Fitting a minibinder to a response regulatory domain

A binder for this site had to cover greasy side chains while accommodating the charges beside them. The target, a response regulatory domain-containing protein from unclassified bacteria, presents leucines, isoleucines and prolines among arginines and acidic residues. Burying hydrocarbon is generally rewarding, but taking water away from a charge is costly unless a polar partner replaces it.

The target sequence: MSKIKVMFSSRPKLLSDIIRNMIERQSDMIVVGEVIDPIELIFALRDTDVDVVIITPHKANGEPRICGQLLKENPKMRILILTGESESVHIYQSGSRPEKIERPTEQIIIDVIRNHN

The starting minibinder, 89 residues long: LRYYIRISLRLLIESFEAVARQAGRRSARRRRRELRYLYRFASRLYEYFEERENGEDEEEFEEEYSEEERREMKEEVTRLRESVRAALA

A model of the two together, with the target as the first chain:
């Protein structure tokens, strides 16, 4: 039984620490890395097998572009984008329309990482 | 951090509720360790509000949040921090 491998971008640090702690409390998940700038994910994912990437963008304008490239190079991976302004999570994966969940609970975020409906 | 205060606070509250509800299947040592992490995170957020009220970066904080929002968030952070401390006692 393999663990779900999670990588995330780490700004702001308090939020990323909360997310890391949340993931590490789950017996079926493991954090395999983190990057400061989401563009670094392009290179990090070439060297590391990752199931889910969580991005906490500092600015709203950068992540749509990188999501397309990341999914093109990693078609089985899921991308979760946490937005502070609307307190929402956006879910991107190949072959599906982006999904948005407003004000997700911890359990909802965990269920999304597990790919549970 | 200022753009992510609300989601950070909400996730932290829910993490505390999750840890508090998982009695019986979790060793007291593991639960206490997790509560200590949560106390540290709550304290970092509490200190953020304290620093802003003491004038250092108050203008940026006031630009992002109304006075009512700031007061409500600080009250929630304070309650959370004390609730976690009580659970550690």
């Amino acid at each position: 039984m393999s663990k779900i491998k999670v990588m995330f971008s780490s700004r702001p640090k308090l939020l990323s620490d909360i997310i890391r702690n949340m993931i590490e409390r789950q017996s079926d998940m493991i954090v395999v890395g983190e990057v400061i700038d989401p563009i670094e994910l392009i290179f990090a994912l070439r060297d590391t097998d990752v199931d889910v990437v969580i991005i906490t963008p500092h600015k709203a304008n950068g992540e749509p572009r990188i999501c397309g490239q990341l999914l093109k190079e990693n078609p089985k991976m899921r991308i979760l984008i946490l937005t502070g302004e609307s307190e929402s999570v956006h879910i991107y994966q190949s072959g599906s329309r982006p999904e948005k969940i407003e004000r997700p609970t911890e359990q909802i975020i965990i269920d999304v990482i597990r790919n549970h409906n | 951090l200022r753009y992510y205060i609300r989601i950070s606070l909400r996730l932290l509250i829910e993490s505390f509720e999750a840890v508090a509800r998982q009695a019986g299947r979790r060793s007291a040592r593991r639960r206490r360790r997790e509560l200590r992490y949560l106390y540290r995170f709550a304290s970092r957020l509490y200190e953020y509000f304290e620093e802003r009220e003491n004038g250092e970066d108050e203008e940026e904080f006031e630009e992002e949040y109304s006075e009512e929002e700031r007061r409500e968030m600080k009250e929630e952070v304070t309650r959370l921090r004390e609730s976690v401390r009580a659970a550690l006692a």

All structures and changes in binding described here were computed, and none was checked by experiment. A script chose the edits, always in the binder, and each variant was built on and compared with the best design so far.

The first variant was E14K+E34L. Binder Glu14 lay against target Thr105 and hydrogen-bonded to the backbone of Glu106, while binder Glu34 rested on target Arg25. Predicted binding was greatly reduced, and no reliable bound arrangement emerged. Replacing acids with a lysine and a leucine may have suited the nearby target arginines poorly.

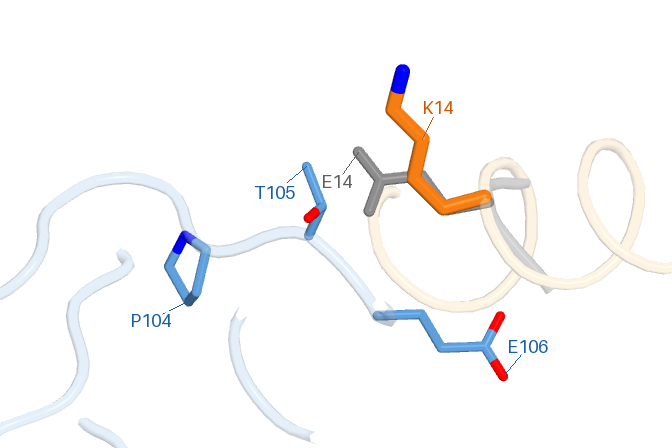
E14K beside target Pro104, Thr105 and Glu106, with the old side chain gray, the new one orange and target residues blue. These views use one predicted model apiece and draw its polar contacts as dashes; some don't hold up in repeat predictions, and the text doesn't count them.

S8L+F41K changed a serine that grazed target Leu15 and Ile18, and a phenylalanine spread across target Leu14, Asp17, Ile18 and Asn21. The pair was computed to be strongly unfavorable. Leu8 settled against target Leu14 and Leu15, and Lys41 formed a salt bridge with target Asp17 but gave up Ile18 and Asn21. The new contacts probably could not replace the broad cover of an aromatic ring.

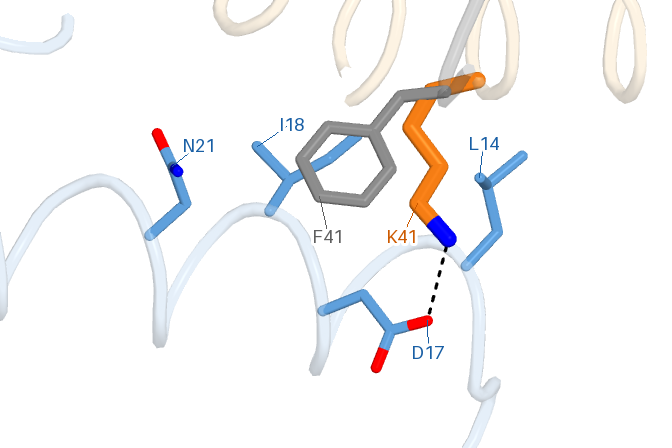
F41K with target Leu14, Asp17, Ile18 and Asn21.

In R6L+E34K, the outgoing arginine had leaned on target Glu87 and the outgoing glutamate on target Arg25. Predicted binding was sharply reduced, and the binder could not be placed with confidence. Both edits removed a charge next to its opposite, and Lys34 may also have repelled the target arginine.

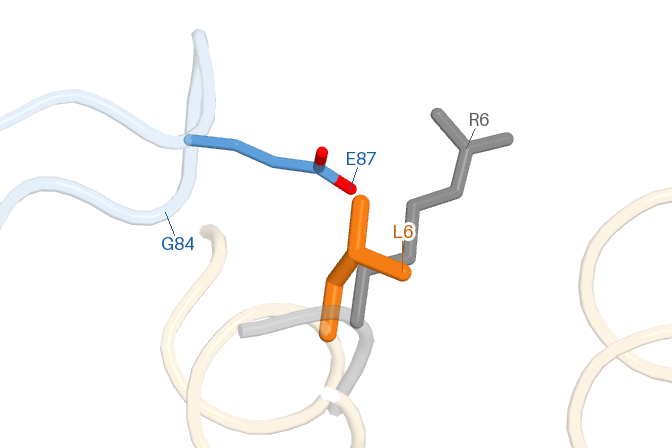
R6L near target Gly84 and Glu87.

Next came R10E+A18L. Binder Arg10 formed a salt bridge with target Glu87, lay along Arg103 and Pro104, and hydrogen-bonded to the Pro104 backbone. Binder Ala18 only brushed target Arg25 and Glu106. The edits were computed to be highly unfavorable, leaving no dependable complex to inspect. Charge reversal is a plausible cause, since glutamate would face another acid and could not donate that hydrogen bond.

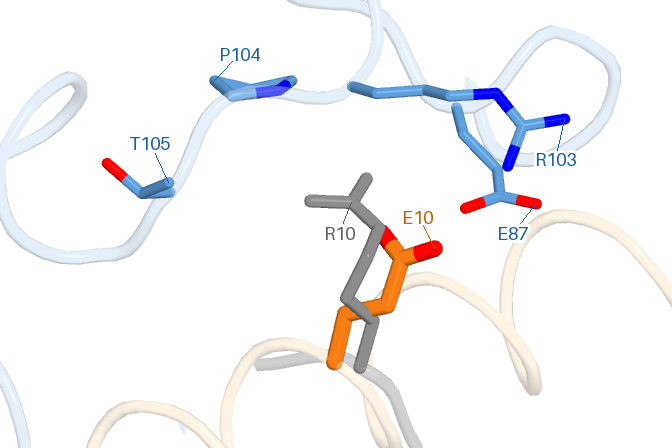
R10E, laid onto the earlier design's pose, with target Glu87, Arg103, Pro104 and Thr105.

Y3E+A18E introduced acids at lightly engaged positions: Tyr3 skimmed target His58, Gly84 and Glu85, and Ala18 skimmed target Arg25 and Glu106. Predicted binding was improved, and both edits were carried forward. Glu3 made no steady contact, whereas Glu18 formed a salt bridge with target Arg25 despite sitting near the negative Glu106. That bridge is the likeliest explanation, although neither edit was tried alone.

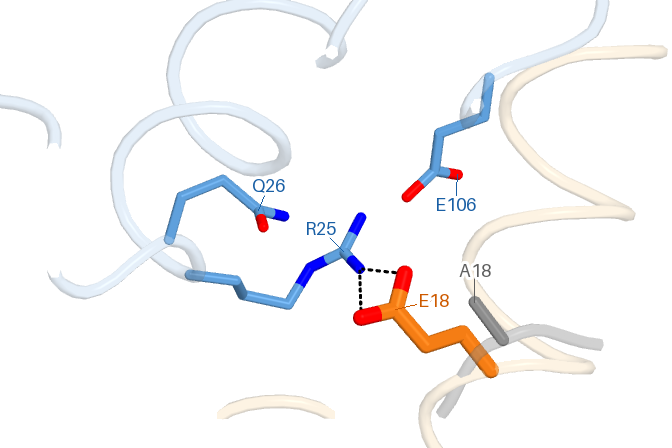
A18E with target Arg25, Gln26 and Glu106.

R30F+R44K altered the binder's second helix, where Arg30 hydrogen-bonded to the backbone of target Arg25, and Arg44 touched target Leu14 and paired with Asp17. Predicted binding was essentially unchanged, so the edits were not kept. Phe30 hardly reached the target, and Lys44 held on to Leu14 without the salt bridge. Both lost polar links seemed dispensable.

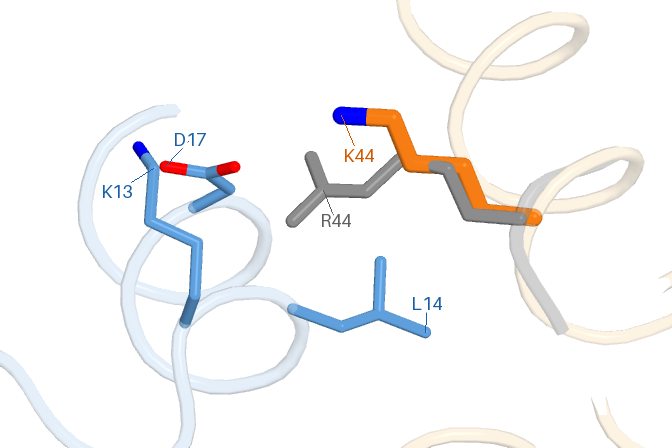
R44K with target Lys13, Leu14 and Asp17.

Y4T+S8Q replaced a loop tyrosine nestled among target Pro12, Leu15, Thr83 and Gly84, along with the lightly touching Ser8. Predicted binding was reduced. Thr4 retained only target Pro12 and Leu15, while Gln8 reached target Leu14, Leu15 and Ile18 and hydrogen-bonded to the Leu15 backbone. Threonine was probably too short to span the surface that the ring had covered.

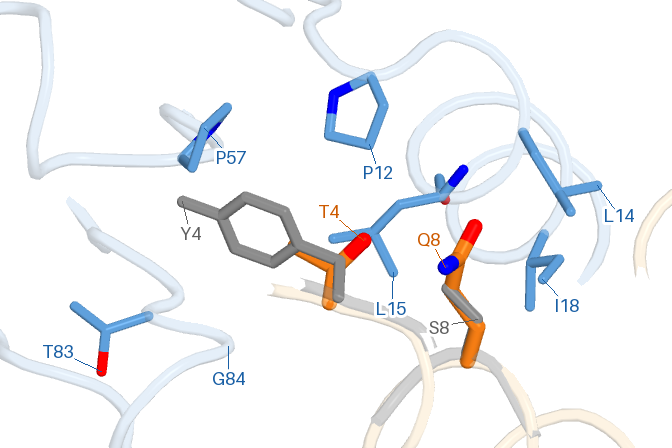
Y4T and S8Q among target Pro12, Leu14, Leu15, Ile18, Thr83 and Gly84.

E18Y+L38V exchanged the glutamate paired with target Arg25 and a leucine that just reached target Asn21. This was computed to be very unfavorable. Tyr18 lay against the arginine without a salt bridge, and Val38 had no lasting target contact. The lost charge pair may have mattered, as may valine's weaker tendency to form a helix.

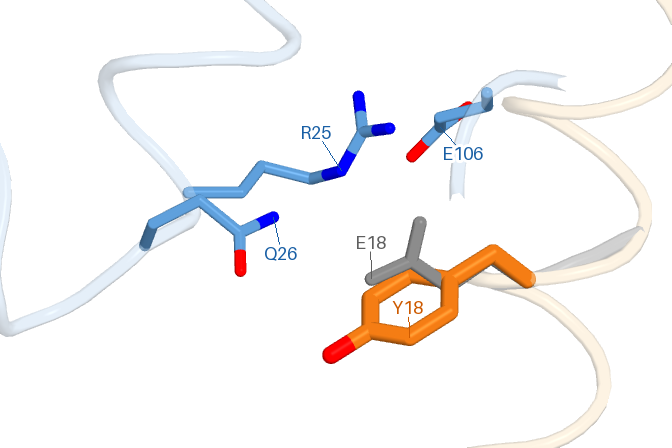
E18Y beside target Arg25, Gln26 and Glu106.

In R6G+L12W, the original arginine rested on target Glu87 and the original leucine on target Ile18. Predicted binding was greatly reduced. Both replacements made only glancing contact with those partners, and binder Phe41 lost touch with target Asn21. Glycine may have loosened the helix, and tryptophan may have been too bulky to sit as leucine had.

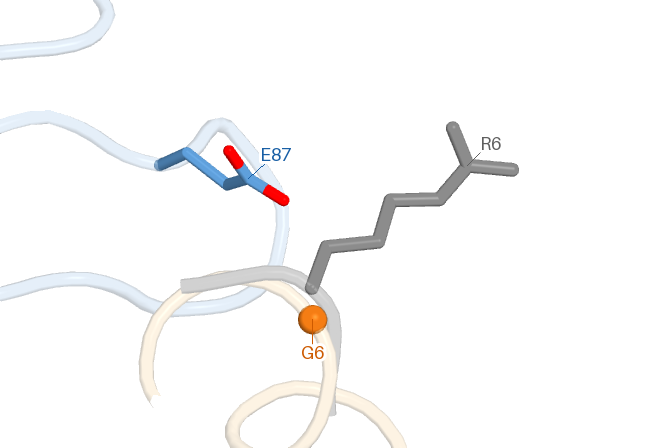
R6G next to target Glu87.

R10S+L11S shortened neighbors on the first helix. Arg10 engaged target Glu87, Arg103 and the Pro104 backbone, and Leu11 pressed against target Glu106 and Ile109. The combination was computed to be strongly unfavorable, with no trustworthy placement of the binder. Serines would presumably supply neither the salt bridge nor the hydrophobic bulk.

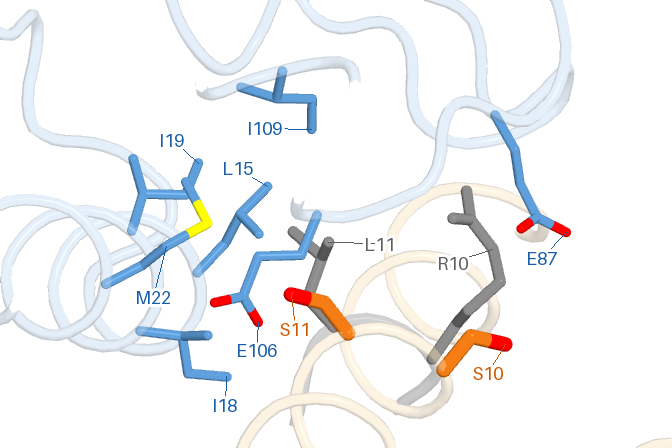
L11S and R10S, laid onto the earlier design's pose, with target Leu15, Ile18, Met22, Glu87, Glu106 and Ile109.

L1A+R44Q changed Leu1, by then without a steady target contact, and Arg44, the partner of target Leu14 and Asp17. Predicted binding was about the same, and the best design so far stood. Ala1 stayed unengaged, and Gln44 still touched target Leu14. As with lysine at this position, losing the salt bridge appeared to cost little.

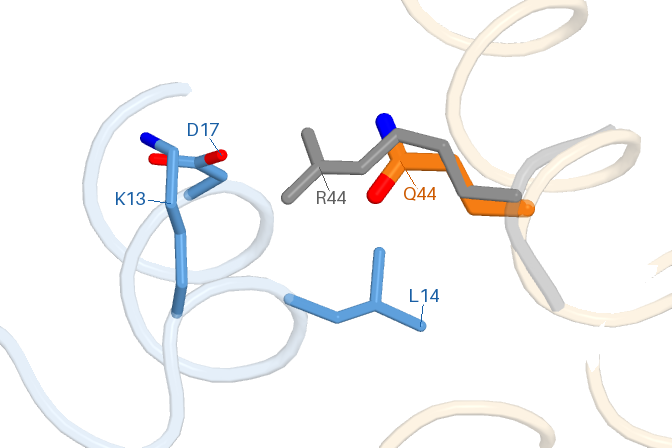
R44Q with target Lys13, Leu14 and Asp17.

S15A+R44Y replaced that same arginine together with Ser15, which hydrogen-bonded to target Arg25 and Glu106. Predicted binding was reduced by a wide margin. Ala15 lost those bonds, while Tyr44 kept contact with target Leu14. Since other replacements of Arg44 had been tolerated, the missing serine hydroxyl is the stronger suspect, though tyrosine could have carried its own penalty.

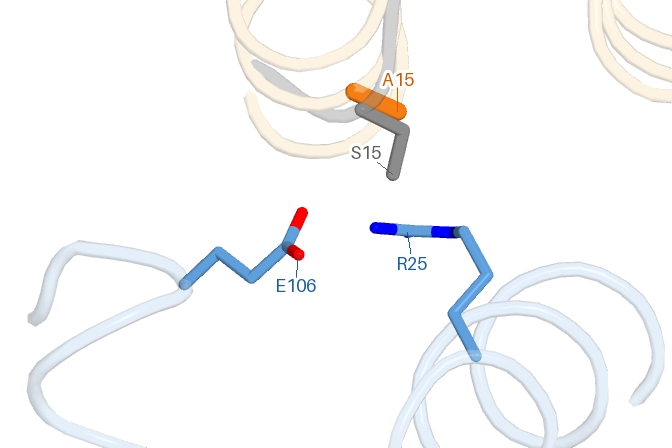
S15A with target Arg25 and Glu106.

Y4A+V19W removed the ring lying on target Pro12, Leu15, Thr83 and Gly84, and enlarged a valine at the fringe of target Arg25. It was computed to be highly unfavorable and yielded no convincing complex. The result fit a need for a large side chain at binder position 4, but crowding by Trp19 could also have contributed.

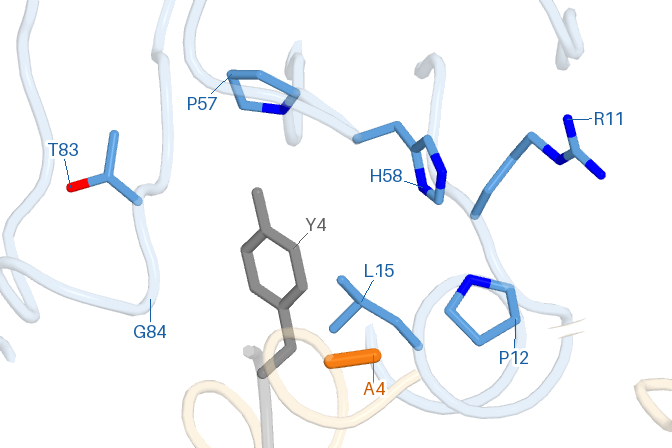
Y4A among target Pro12, Leu15, Pro57, Thr83 and Gly84.

S8Q+F41T returned to the serine near target Leu15 and Ile18 and the phenylalanine over target Leu14, Asp17, Ile18 and Asn21. Predicted binding was sharply reduced. Gln8 again gained packing and a bond to the target Leu15 backbone, but Thr41 reached only target Leu14 and Ile18. A small, branched side chain was probably a poor substitute for the ring.

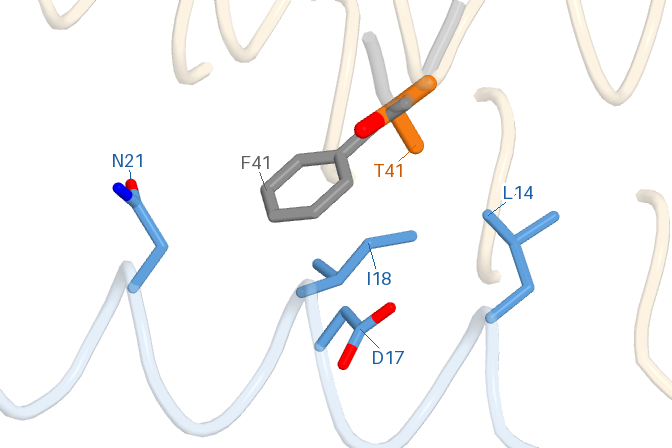
F41T against target Leu14, Asp17, Ile18 and Asn21.

S8E+F41I edited the same lightly touching serine and broadly packed phenylalanine. This pair was computed to be very unfavorable, and the binder's position was too uncertain for contacts to explain why. Isoleucine may have lacked the necessary flat shape, or Glu8 may have brought a charge against hydrophobic target surface.

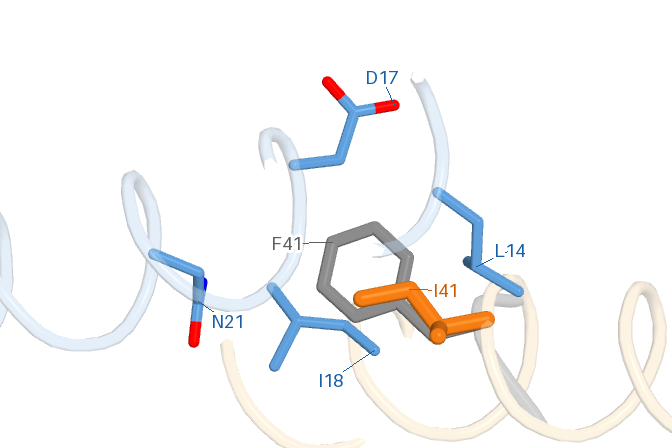
F41I, laid onto the earlier design's pose, with target Leu14, Asp17, Ile18 and Asn21.

Then came E14Y+E64D. Binder Glu14 touched target Thr105 and Glu106, bonding to the latter's backbone while sitting close to its like charge. Binder Glu64 grazed target Glu85. Predicted binding was reduced. Tyr14 covered target Pro104, Thr105 and Glu106 without the hydrogen bond, and Asp64 made no steady contact. Binder Arg10 and Ser15 also lost backbone hydrogen bonds, so extra packing apparently did not repay the polar losses.

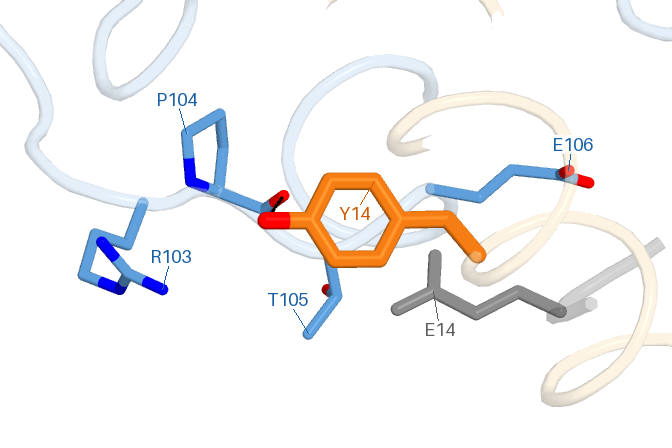
E14Y along target Arg103, Pro104, Thr105 and Glu106.

I7L+E14S changed Ile7, which rested on target Leu15, and the same glutamate beside target Thr105 and Glu106. The pair was computed to be favorable and became part of the best design so far. Leu7 packed against target Leu82 and Pro104, Ser14 kept the bond to the target Glu106 backbone, and binder Leu11 gained target Met22. Better hydrophobic fit, relief of charge repulsion, or both could account for the gain. Binder Arg10 and Ser15 lost the same bonds as in the preceding variant, suggesting that those were not essential.

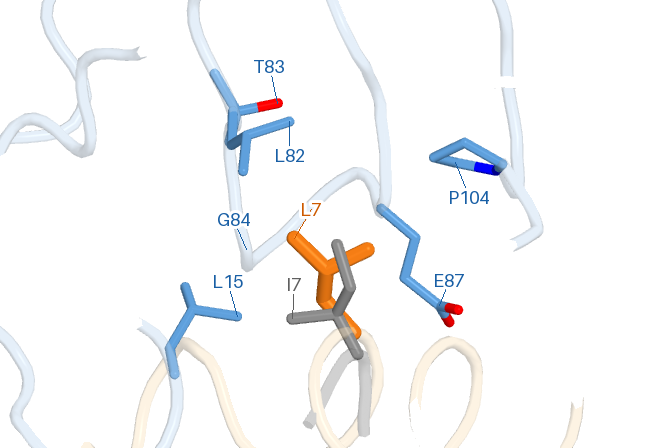
I7L among target Leu15, Leu82, Glu87 and Pro104.

S8Q+R30Q replaced the serine skimming target Leu15 and Ile18 and the arginine bonded to the target Arg25 backbone. Predicted binding was effectively unchanged, and neither edit was retained. Gln8 made its familiar contacts with target Leu14, Leu15 and Ile18, while Gln30 disengaged. Glutamine thus seemed tolerable at position 8, which points toward Y4T and F41T as the costly edits in its earlier pairings.

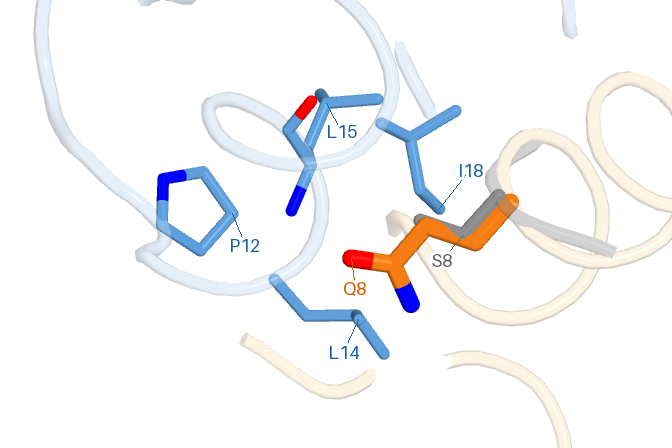
S8Q with target Pro12, Leu14, Leu15 and Ile18.

R31V+Y37R involved an arginine with no steady target contact and a tyrosine that brushed target Asn21. Predicted binding was about unchanged, and the edits were left behind. Val31 remained unengaged and Arg37 only brushed the same asparagine, as might be expected at the edge of an interface.

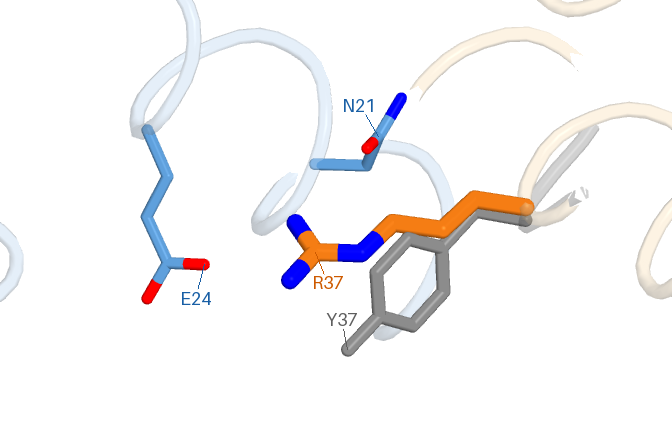
Y37R near target Asn21 and Glu24.

The best design overall carried Y3E+I7L+E14S+A18E, with a confidently modelled interface and improved predicted binding over the start.

Its sequence: LREYIRLSLRLLISSFEEVARQAGRRSARRRRRELRYLYRFASRLYEYFEERENGEDEEEFEEEYSEEERREMKEEVTRLRESVRAALA

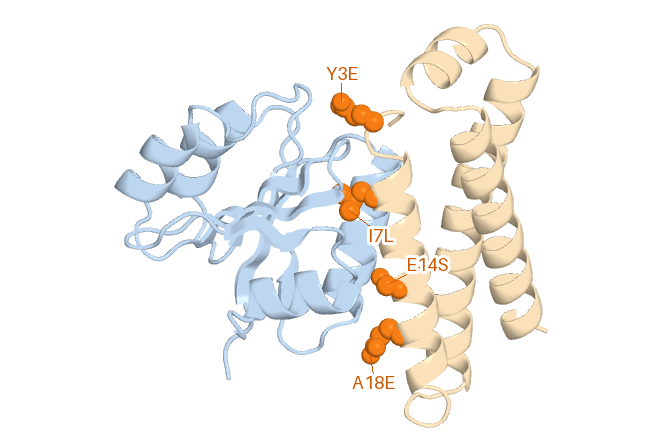
The final complex, with the target pale blue, the binder pale orange and side chains that differ from the start as orange spheres.

For this target, the predictions favored aromatic rings at binder positions 4 and 41: a tyrosine reaching from target Pro12 and Leu15 to Thr83 and Gly84, and a phenylalanine across target Leu14, Asp17, Ile18 and Asn21. Leucines at binder positions 7, 11 and 12 covered further hydrophobic surface, including target Leu82, Met22, Ile109 and Ile18.

Around that core, they favored Arg10 opposite target Glu87, with Arg6 alongside, and small hydrogen-bonding side chains at binder positions 14 and 15 near target Glu106. Acids at binder positions 18 and 34 appeared to suit target Arg25, although the Glu18 salt bridge was not evident in the final model. Binder positions 1, 30, 31, 37 and 44 tolerated some substitution. Because edits came in pairs, these preferences remain inferences, but the predictions argued against replacing either ring with a nonaromatic side chain, reversing charges that face target Glu87 or Arg25, removing the Ser15 hydroxyl, and adding bulky aromatics along the first helix.